Sequence variants of a minibinder against a NIPSNAP domain-containing protein

The target is a NIPSNAP domain-containing protein from Alphaproteobacteria.

Target sequence: MIIDHRTYTVRHGHMKQYLEQFERVALPIQLRHLGKFIGSFVSDIGPQNQVVHIWAYDDITDRETRRANMAADPEWQAFLTLNAGSFVAQENKILKPTTFTKL

Starting binder sequence: MKVNLKTEDEVLDFLEFLLDELLKNGENGKDFVFSAVDYLYINYTEKFPNLEVFFEQMFDARDVFLYRGYKEGFKRASKVIKEYIKEFR

Predicted starting complex, target first:
């Protein structure tokens, strides 16, 4: 099992619109293609204007396959066009769960 | 990096330049190309919304260098650039 920890810095003033569009449009598409949705979180204290999306996969090959399937979906391509300009930075980390992590 | 992209054709010309740099210059070409991708992401996503698909695929291609090695990383990144140019030229 691997964890894809994705951090996006959202353009100032765009967070509310982004979260509404993500929940309404993006998340249903991602649930069809990606692995297990762990959660989505916004910064409260600390670096501002950040959202974190966390997904689990069986391995890196599973992640590659599922993301390729999503990338080929015209609905996902349309969401990316709708979302253009919402982000000013992106970072991701691939993590391994600890032995004491229960998911 | 300072470029001034005003039209989709200028974007495509710039992507052709990046493809050439990627294929000719090995590891230095990779670093230059991904620095240019980050620059485009910050400065041109709003002006050229179709680039959002390109950015997502290039960030995935950057991961391939880490997990599959340089040969597969170059193959994936060059494919992404070529397919975008083919679709929008």
């Amino acid at each position: 099992m691997i964890i894809d920890h994705r951090t996006y810095t959202v353009r100032h003033g765009h967070m509310k619109q982004y979260l509404e569009q993500f929940e309404r449009v993006a998340l249903p598409i991602q649930l069809r293609h990606l692995g297990k949705f762990i959660g989505s979180f916004v910064s409260d204290i600390g670096p501002q204007n950040q959202v974190v999306h966390i997904w689990a996969y069986d391995d890196i090959t599973d992640r590659e396959t599922r993301r390729a399937n999503m990338a080929a979906d015209p609905e996902w391509q349309a969401f990316l066009t709708l979302n253009a300009g919402s982000f000013v930075a992106q970072e991701n980390k691939i993590l391994k769960p600890t032995t004491f992590t229960k998911l | 990096m300072k470029v001034n992209l005003k039209t989709e054709d200028e974007v495509l010309d710039f992507l052709e330049f990046l493809l050439d740099e990627l294929l000719k210059n090995g590891e230095n070409g990779k670093d230059f190309v991904f620095s240019a991708v980050d620059y485009l992401y910050i400065n041109y996503t709003e002006k050229f919304p179709n680039l959002e698909v390109f950015f997502e695929q290039m960030f995935d291609a950057r991961d391939v260098f880490l997990y599959r090695g340089y040969k597969e990383g170059f193959k994936r990144a060059s494919k992404v650039i070529k397919e975008y140019i083919k679709e929008f030229r």

All structures and binding effects described here come from computation, and none has been measured.

Round 1 applies Leu5Ile + Gln57Met to the starting binder, the first parent sequence. Leu5, in a loop, has no lasting target contact, and Gln57, in helix 3, grazes target Ala71. Per the model, the pair probably lowers affinity. The variant cannot be placed reliably on the target, so contacts offer no explanation.

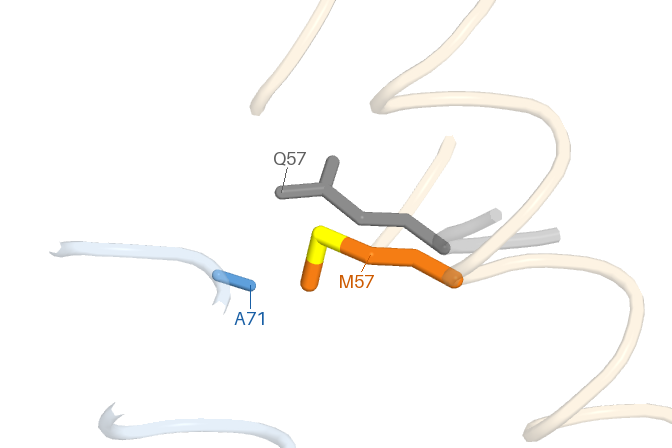
Gln57Met near target Ala71, with the old side chain gray, the new one orange and the target blue. Only one of the repeated predictions is pictured each time, with dashes for its possible hydrogen bonds; the text follows the consensus of the predictions, so the two can differ.

Round 2 tests Tyr41Leu + Asn50Asp + Phe55Tyr. Tyr41, in helix 2, rests against target Ala89 and Gln90; in helix 3, Asn50 skims target Thr81 and Phe55 has no steady partner. With these changes, the modelled complex appears far more stable, and all three enter the parent sequence. Leu41 lies against target Phe87, Val88 and Ala89, Tyr55 meets target Gln90, and Asp50 stays peripheral. Binder Glu56 gains a hydrogen bond to target Gln90 and binder Phe59 reaches target Glu91 and Asn92, while binder Thr45 and Asp60 lose some packing. Leucine plausibly suits its nonpolar patch, though no single change can be credited.

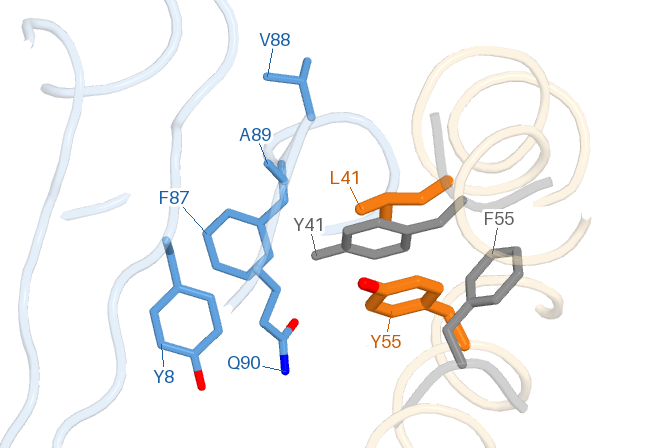
Tyr41Leu + Phe55Tyr with target Tyr8, Phe87, Val88, Ala89 and Gln90.

Round 3 introduces Phe59Arg + Asp60Ser + Val64Arg in helix 3. Phe59 covers target Gln90, Glu91 and Asn92, Asp60 forms a salt bridge with target Arg67, and Val64 brushes target Glu64. Placed in the parent sequence, these changes shift predicted binding very unfavorably. No dependable bound arrangement emerges, perhaps because aromatic packing and a charge pair disappear together.

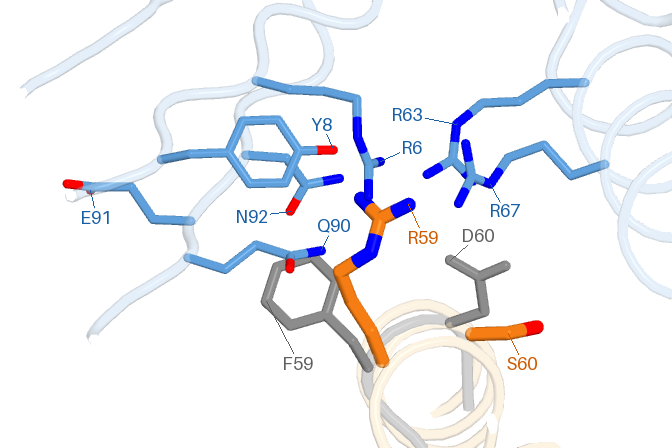
Phe59Arg + Asp60Ser overlaid on the parent pose, with target Arg63, Arg67, Gln90, Glu91 and Asn92.

Round 4 alters the binder by Tyr55Gln, replacing the ring that lies against target Gln90. Its predicted grip is thereby greatly loosened. The binding mode becomes uncertain, suggesting that a flexible amide cannot replace the broad aromatic surface at this target strand.

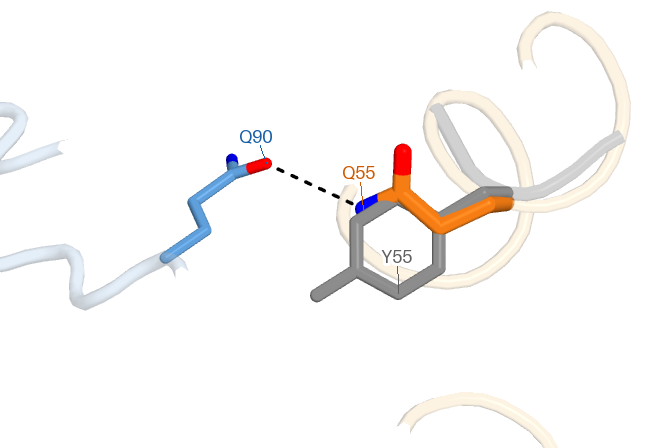
Tyr55Gln beside target Gln90.

Round 5 makes Glu52Asp in helix 3, where the glutamate leans on target Leu80 and Ala84. Following this change, computed binding is sharply reduced. Asp52 retains only the contact with target Ala84. Since charge is conserved, the likely cause is reach: glutamate's extra methylene can extend to the leucine.

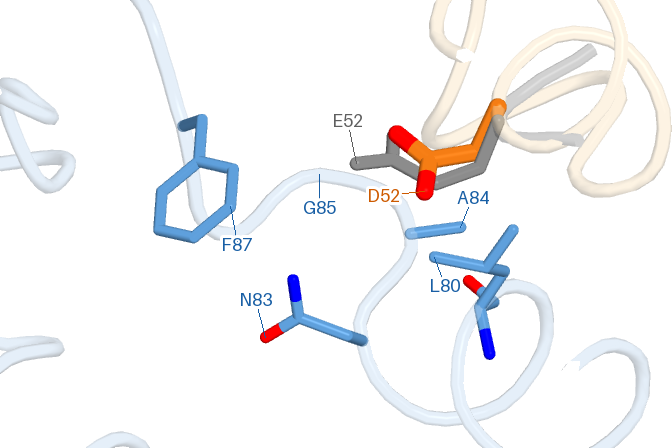
Glu52Asp with target Leu80, Asn83, Ala84 and Phe87.

Round 6 combines Leu41Val + Val53Phe. Leu41 sits on target Phe87, Val88 and Ala89, and Val53, in helix 3, on target Leu80. According to the model, affinity probably falls a long way. Val41 only grazes target Arg11 and Phe87, Phe53 spreads over target Ala71, Gln77 and Leu80, and binder Glu56 loses its hydrogen bond to target Gln90. Valine may be too short for its patch, or phenylalanine may displace the helix.

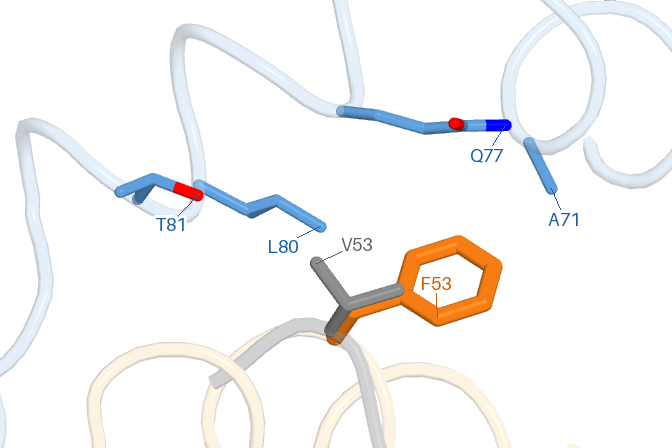
Val53Phe with target Ala71, Gln77, Leu80 and Thr81.

Round 7 tests Glu56Gln in helix 3. The glutamate touches target Leu80, hydrogen-bonds to target Gln90 and forms a salt bridge with target Arg67. Carrying this change, the predicted complex appears more stable, and Gln56 joins the parent sequence. It keeps the packing and hydrogen bond without the salt bridge. A neutral side chain of the same shape may cost less to withdraw from water, and target Arg67 still has binder Asp60 as a partner.

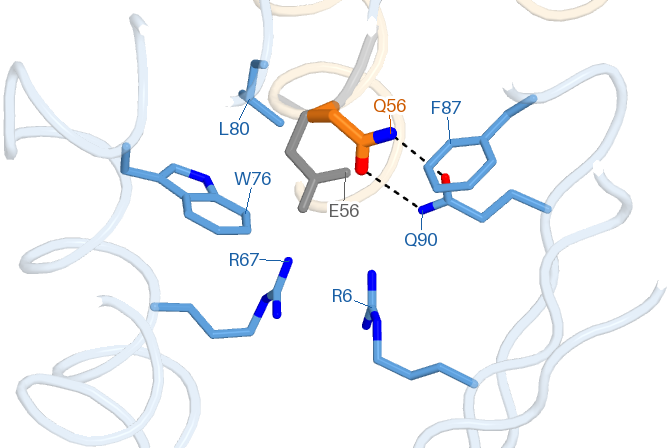
Glu56Gln with target Arg67, Trp76, Leu80, Phe87 and Gln90.

Round 8 applies Leu41Val + Gln56Glu + Tyr67Glu. Leu41 contacts target Phe87 through Ala89, and Gln56 target Leu80 and Gln90. Tyr67, in helix 3, lies against target Ile60 and Glu64, hydrogen-bonding to the latter. In the parent sequence, the set moves modelled binding strongly for the worse. The complex has no well-defined geometry. The reversal of round 7 probably contributes, and Glu67 might repel target Glu64.

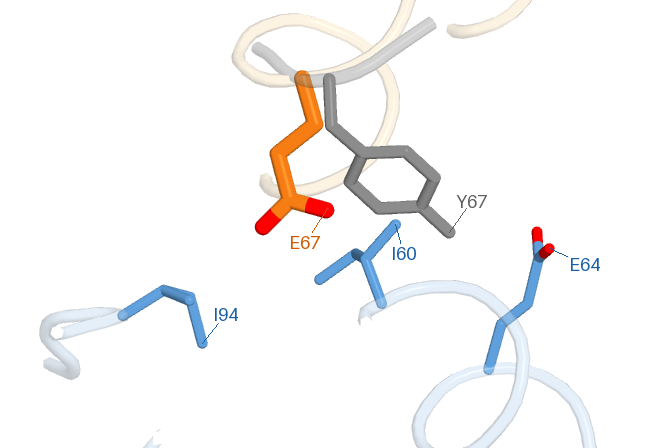
Tyr67Glu overlaid on the parent pose, with target Ile60, Glu64 and Ile94.

Round 9 alters the binder by Leu41Arg + Thr45Lys + Tyr67Arg. Leu41 and Tyr67 have the contacts just described, and Thr45, in helix 2, hydrogen-bonds to the backbone of target Gly85. The binder's computed hold becomes much weaker. No placement is trustworthy; long charged side chains are presumably poor substitutes against nonpolar target residues such as Val88 and Ile60.

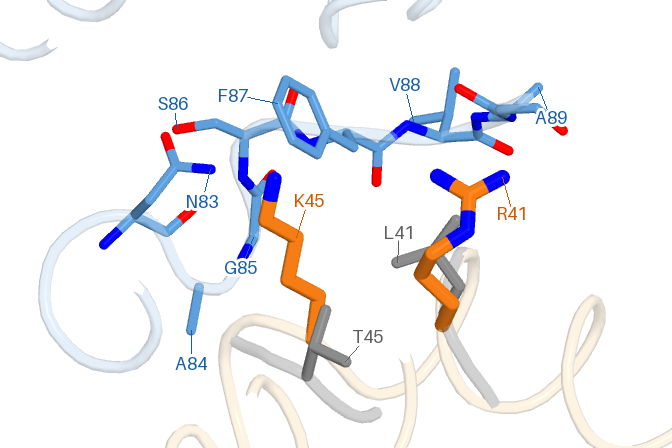
Leu41Arg + Thr45Lys overlaid on the parent pose, with target Asn83 through Gln90.

Round 10 makes Pro49Leu + Tyr55Leu. Pro49, early in helix 3, lightly touches target Thr81 and Ala84, while Tyr55 rests on target Gln90. Following these changes, predicted binding is greatly reduced. Neither leucine keeps a steady target contact, and binder Phe59 leaves target Glu91 and Asn92. This fits a need for a ring at position 55, although losing the proline may also matter.

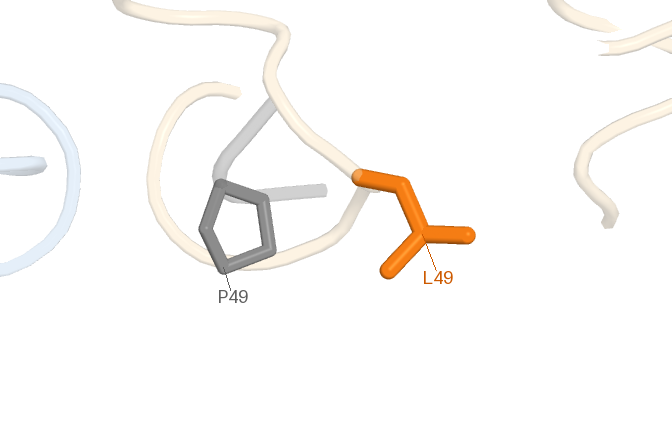
Pro49Leu with the parent binder overlaid on the new pose and no target residue near enough to draw.

Round 11 introduces Asp63Gln + Leu66Asp in helix 3. Binder Asp63 forms a salt bridge with target Arg63 and a hydrogen bond with target Asn92; Leu66 has no regular target contact. Per the model, the pair probably boosts affinity, and both changes are carried forward. Gln63 hydrogen-bonds to the same two target residues, Asp66 stays off the interface, and binder Pro49 settles against target Thr81. The longer amide, both donor and acceptor, may span its partners more comfortably, but its effect is not isolated.

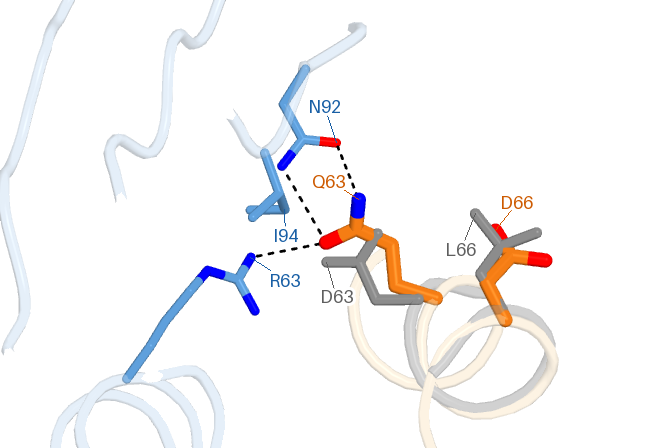
Asp63Gln + Leu66Asp with target Arg63, Asn92 and Ile94.

Round 12 tests Asp50Ile + Glu52Arg + Phe59Val. Asp50 skims target Thr81, Glu52 lies on target Leu80 and Ala84, and Phe59 spans target Gln90 through Asn92. With these changes, the computed complex appears far less stable than that of the parent sequence. Its arrangement is unresolved. Valine probably cannot cover the strand as phenylalanine does, though the other changes may share responsibility.

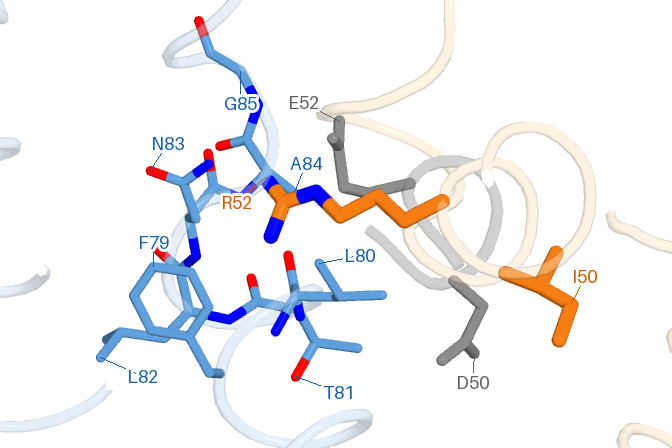
Asp50Ile + Glu52Arg overlaid on the parent pose, with target Phe79 through Gly85.

Round 13 combines Pro49Gln + Gln56His. Pro49 meets target Thr81, while Gln56 touches target Leu80 and hydrogen-bonds to target Gln90. Placed in the parent sequence, the pair causes a large unfavorable shift in predicted binding. His56 keeps both contacts and adds target Phe87, but Gln49 disengages, binder Tyr55 leaves target Gln90, and binder Gln63 loses its bond to target Arg63. Either change could have disturbed the seating of helix 3.

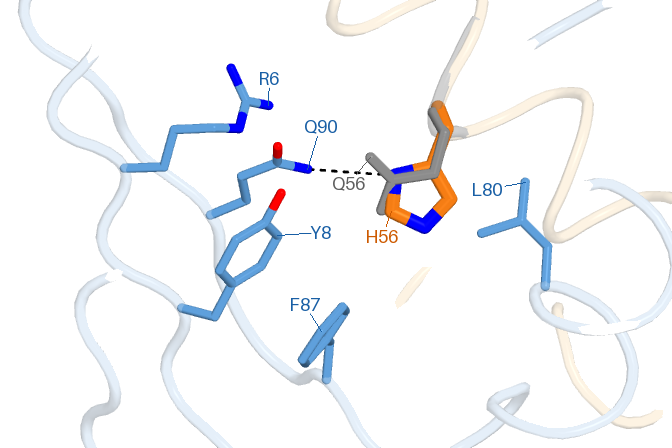
Gln56His with target Arg6, Tyr8, Leu80, Phe87 and Gln90.

Round 14 alters the binder by Asp60Thr, replacing the salt-bridge partner of target Arg67. The modelled grip is thereby loosened substantially. No reliable bound structure results. Neutral threonine cannot supply the charge pair, which suggests that this carboxylate is an important anchor.

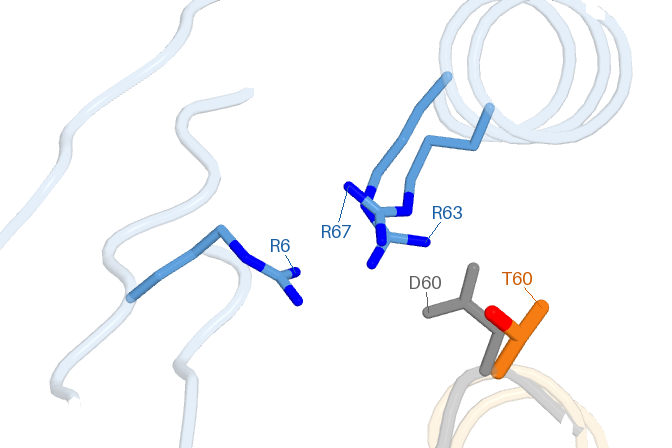
Asp60Thr overlaid on the parent pose, with target Arg6, Arg63 and Arg67.

Round 15 applies Val53Pro + Asp60Tyr + Arg76Leu. Val53 touches target Leu80, Asp60 pairs with target Arg67, and Arg76, in helix 4, pairs with target Glu64. Following these changes, binding is expected to drop steeply. The binder finds no convincing position, plausibly because both salt bridges are removed and proline distorts helix 3.

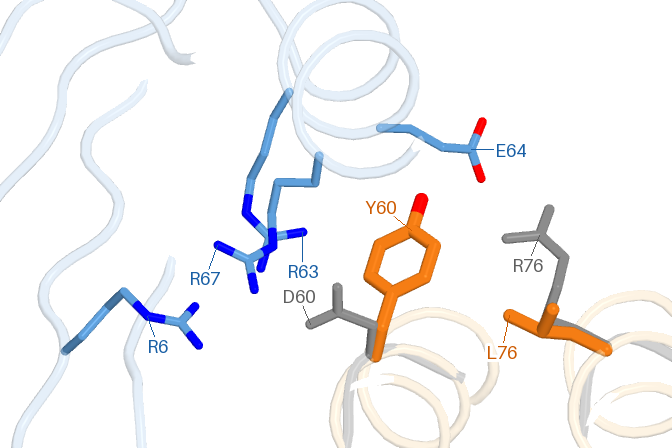
Asp60Tyr + Arg76Leu overlaid on the parent pose, with target Arg63, Glu64 and Arg67.

Round 16 tests Glu52Tyr, replacing the glutamate that rests on target Leu80 and Ala84. Per the model, this change probably lowers affinity. Tyr52 keeps both contacts, adds target Asn83 and Phe87, and hydrogen-bonds to that asparagine, while binder Pro49 loses its packing against target Thr81. The contacts do not readily explain the result, though the ring may nudge the start of helix 3 away.

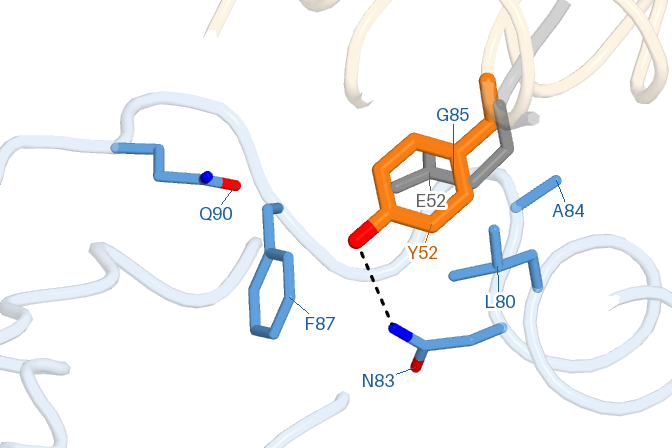
Glu52Tyr with target Leu80, Asn83, Ala84 and Phe87.

The best design overall comes from round 11 and carries Tyr41Leu + Asn50Asp + Phe55Tyr + Glu56Gln + Asp63Gln + Leu66Asp. It is predicted to bind far better than the starting sequence, with a confidently modelled interface.

Final binder sequence: MKVNLKTEDEVLDFLEFLLDELLKNGENGKDFVFSAVDYLLINYTEKFPDLEVFYQQMFDARQVFDYRGYKEGFKRASKVIKEYIKEFR

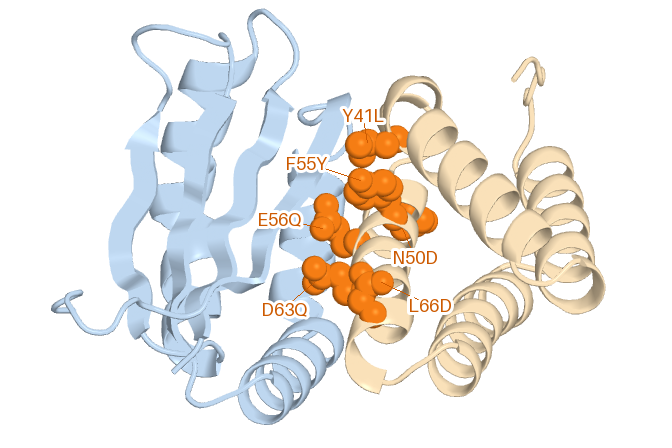
The final complex, with the target pale blue, the binder pale orange and side chains differing from the start as orange spheres.

The predictions favor a binder that engages this target mainly through helix 3, supported from helix 2 by a leucine at position 41 against target Phe87, Val88 and Ala89. Around target Leu80, they favor glutamate at binder position 52 over aspartate or tyrosine, a compact valine at 53, and glutamine over glutamate at 56. Along the target strand from Gln90 to Asn92, they favor the aromatic binder residues Tyr55 and Phe59.

Toward the target's charged helix, the preferred design places Asp60 opposite target Arg67 and Gln63 between target Arg63 and Asn92, while binder Tyr67, Arg68 and Arg76 gather around target Glu64. Single changes support the preferences at binder positions 52, 55, 56 and 60; the others rest on combined changes or modelled contacts alone. The predictions discourage shortening the packing side chains, replacing the interface leucine or rings with charged residues, removing the carboxylate at 60, and adding bulk merely to gain contacts.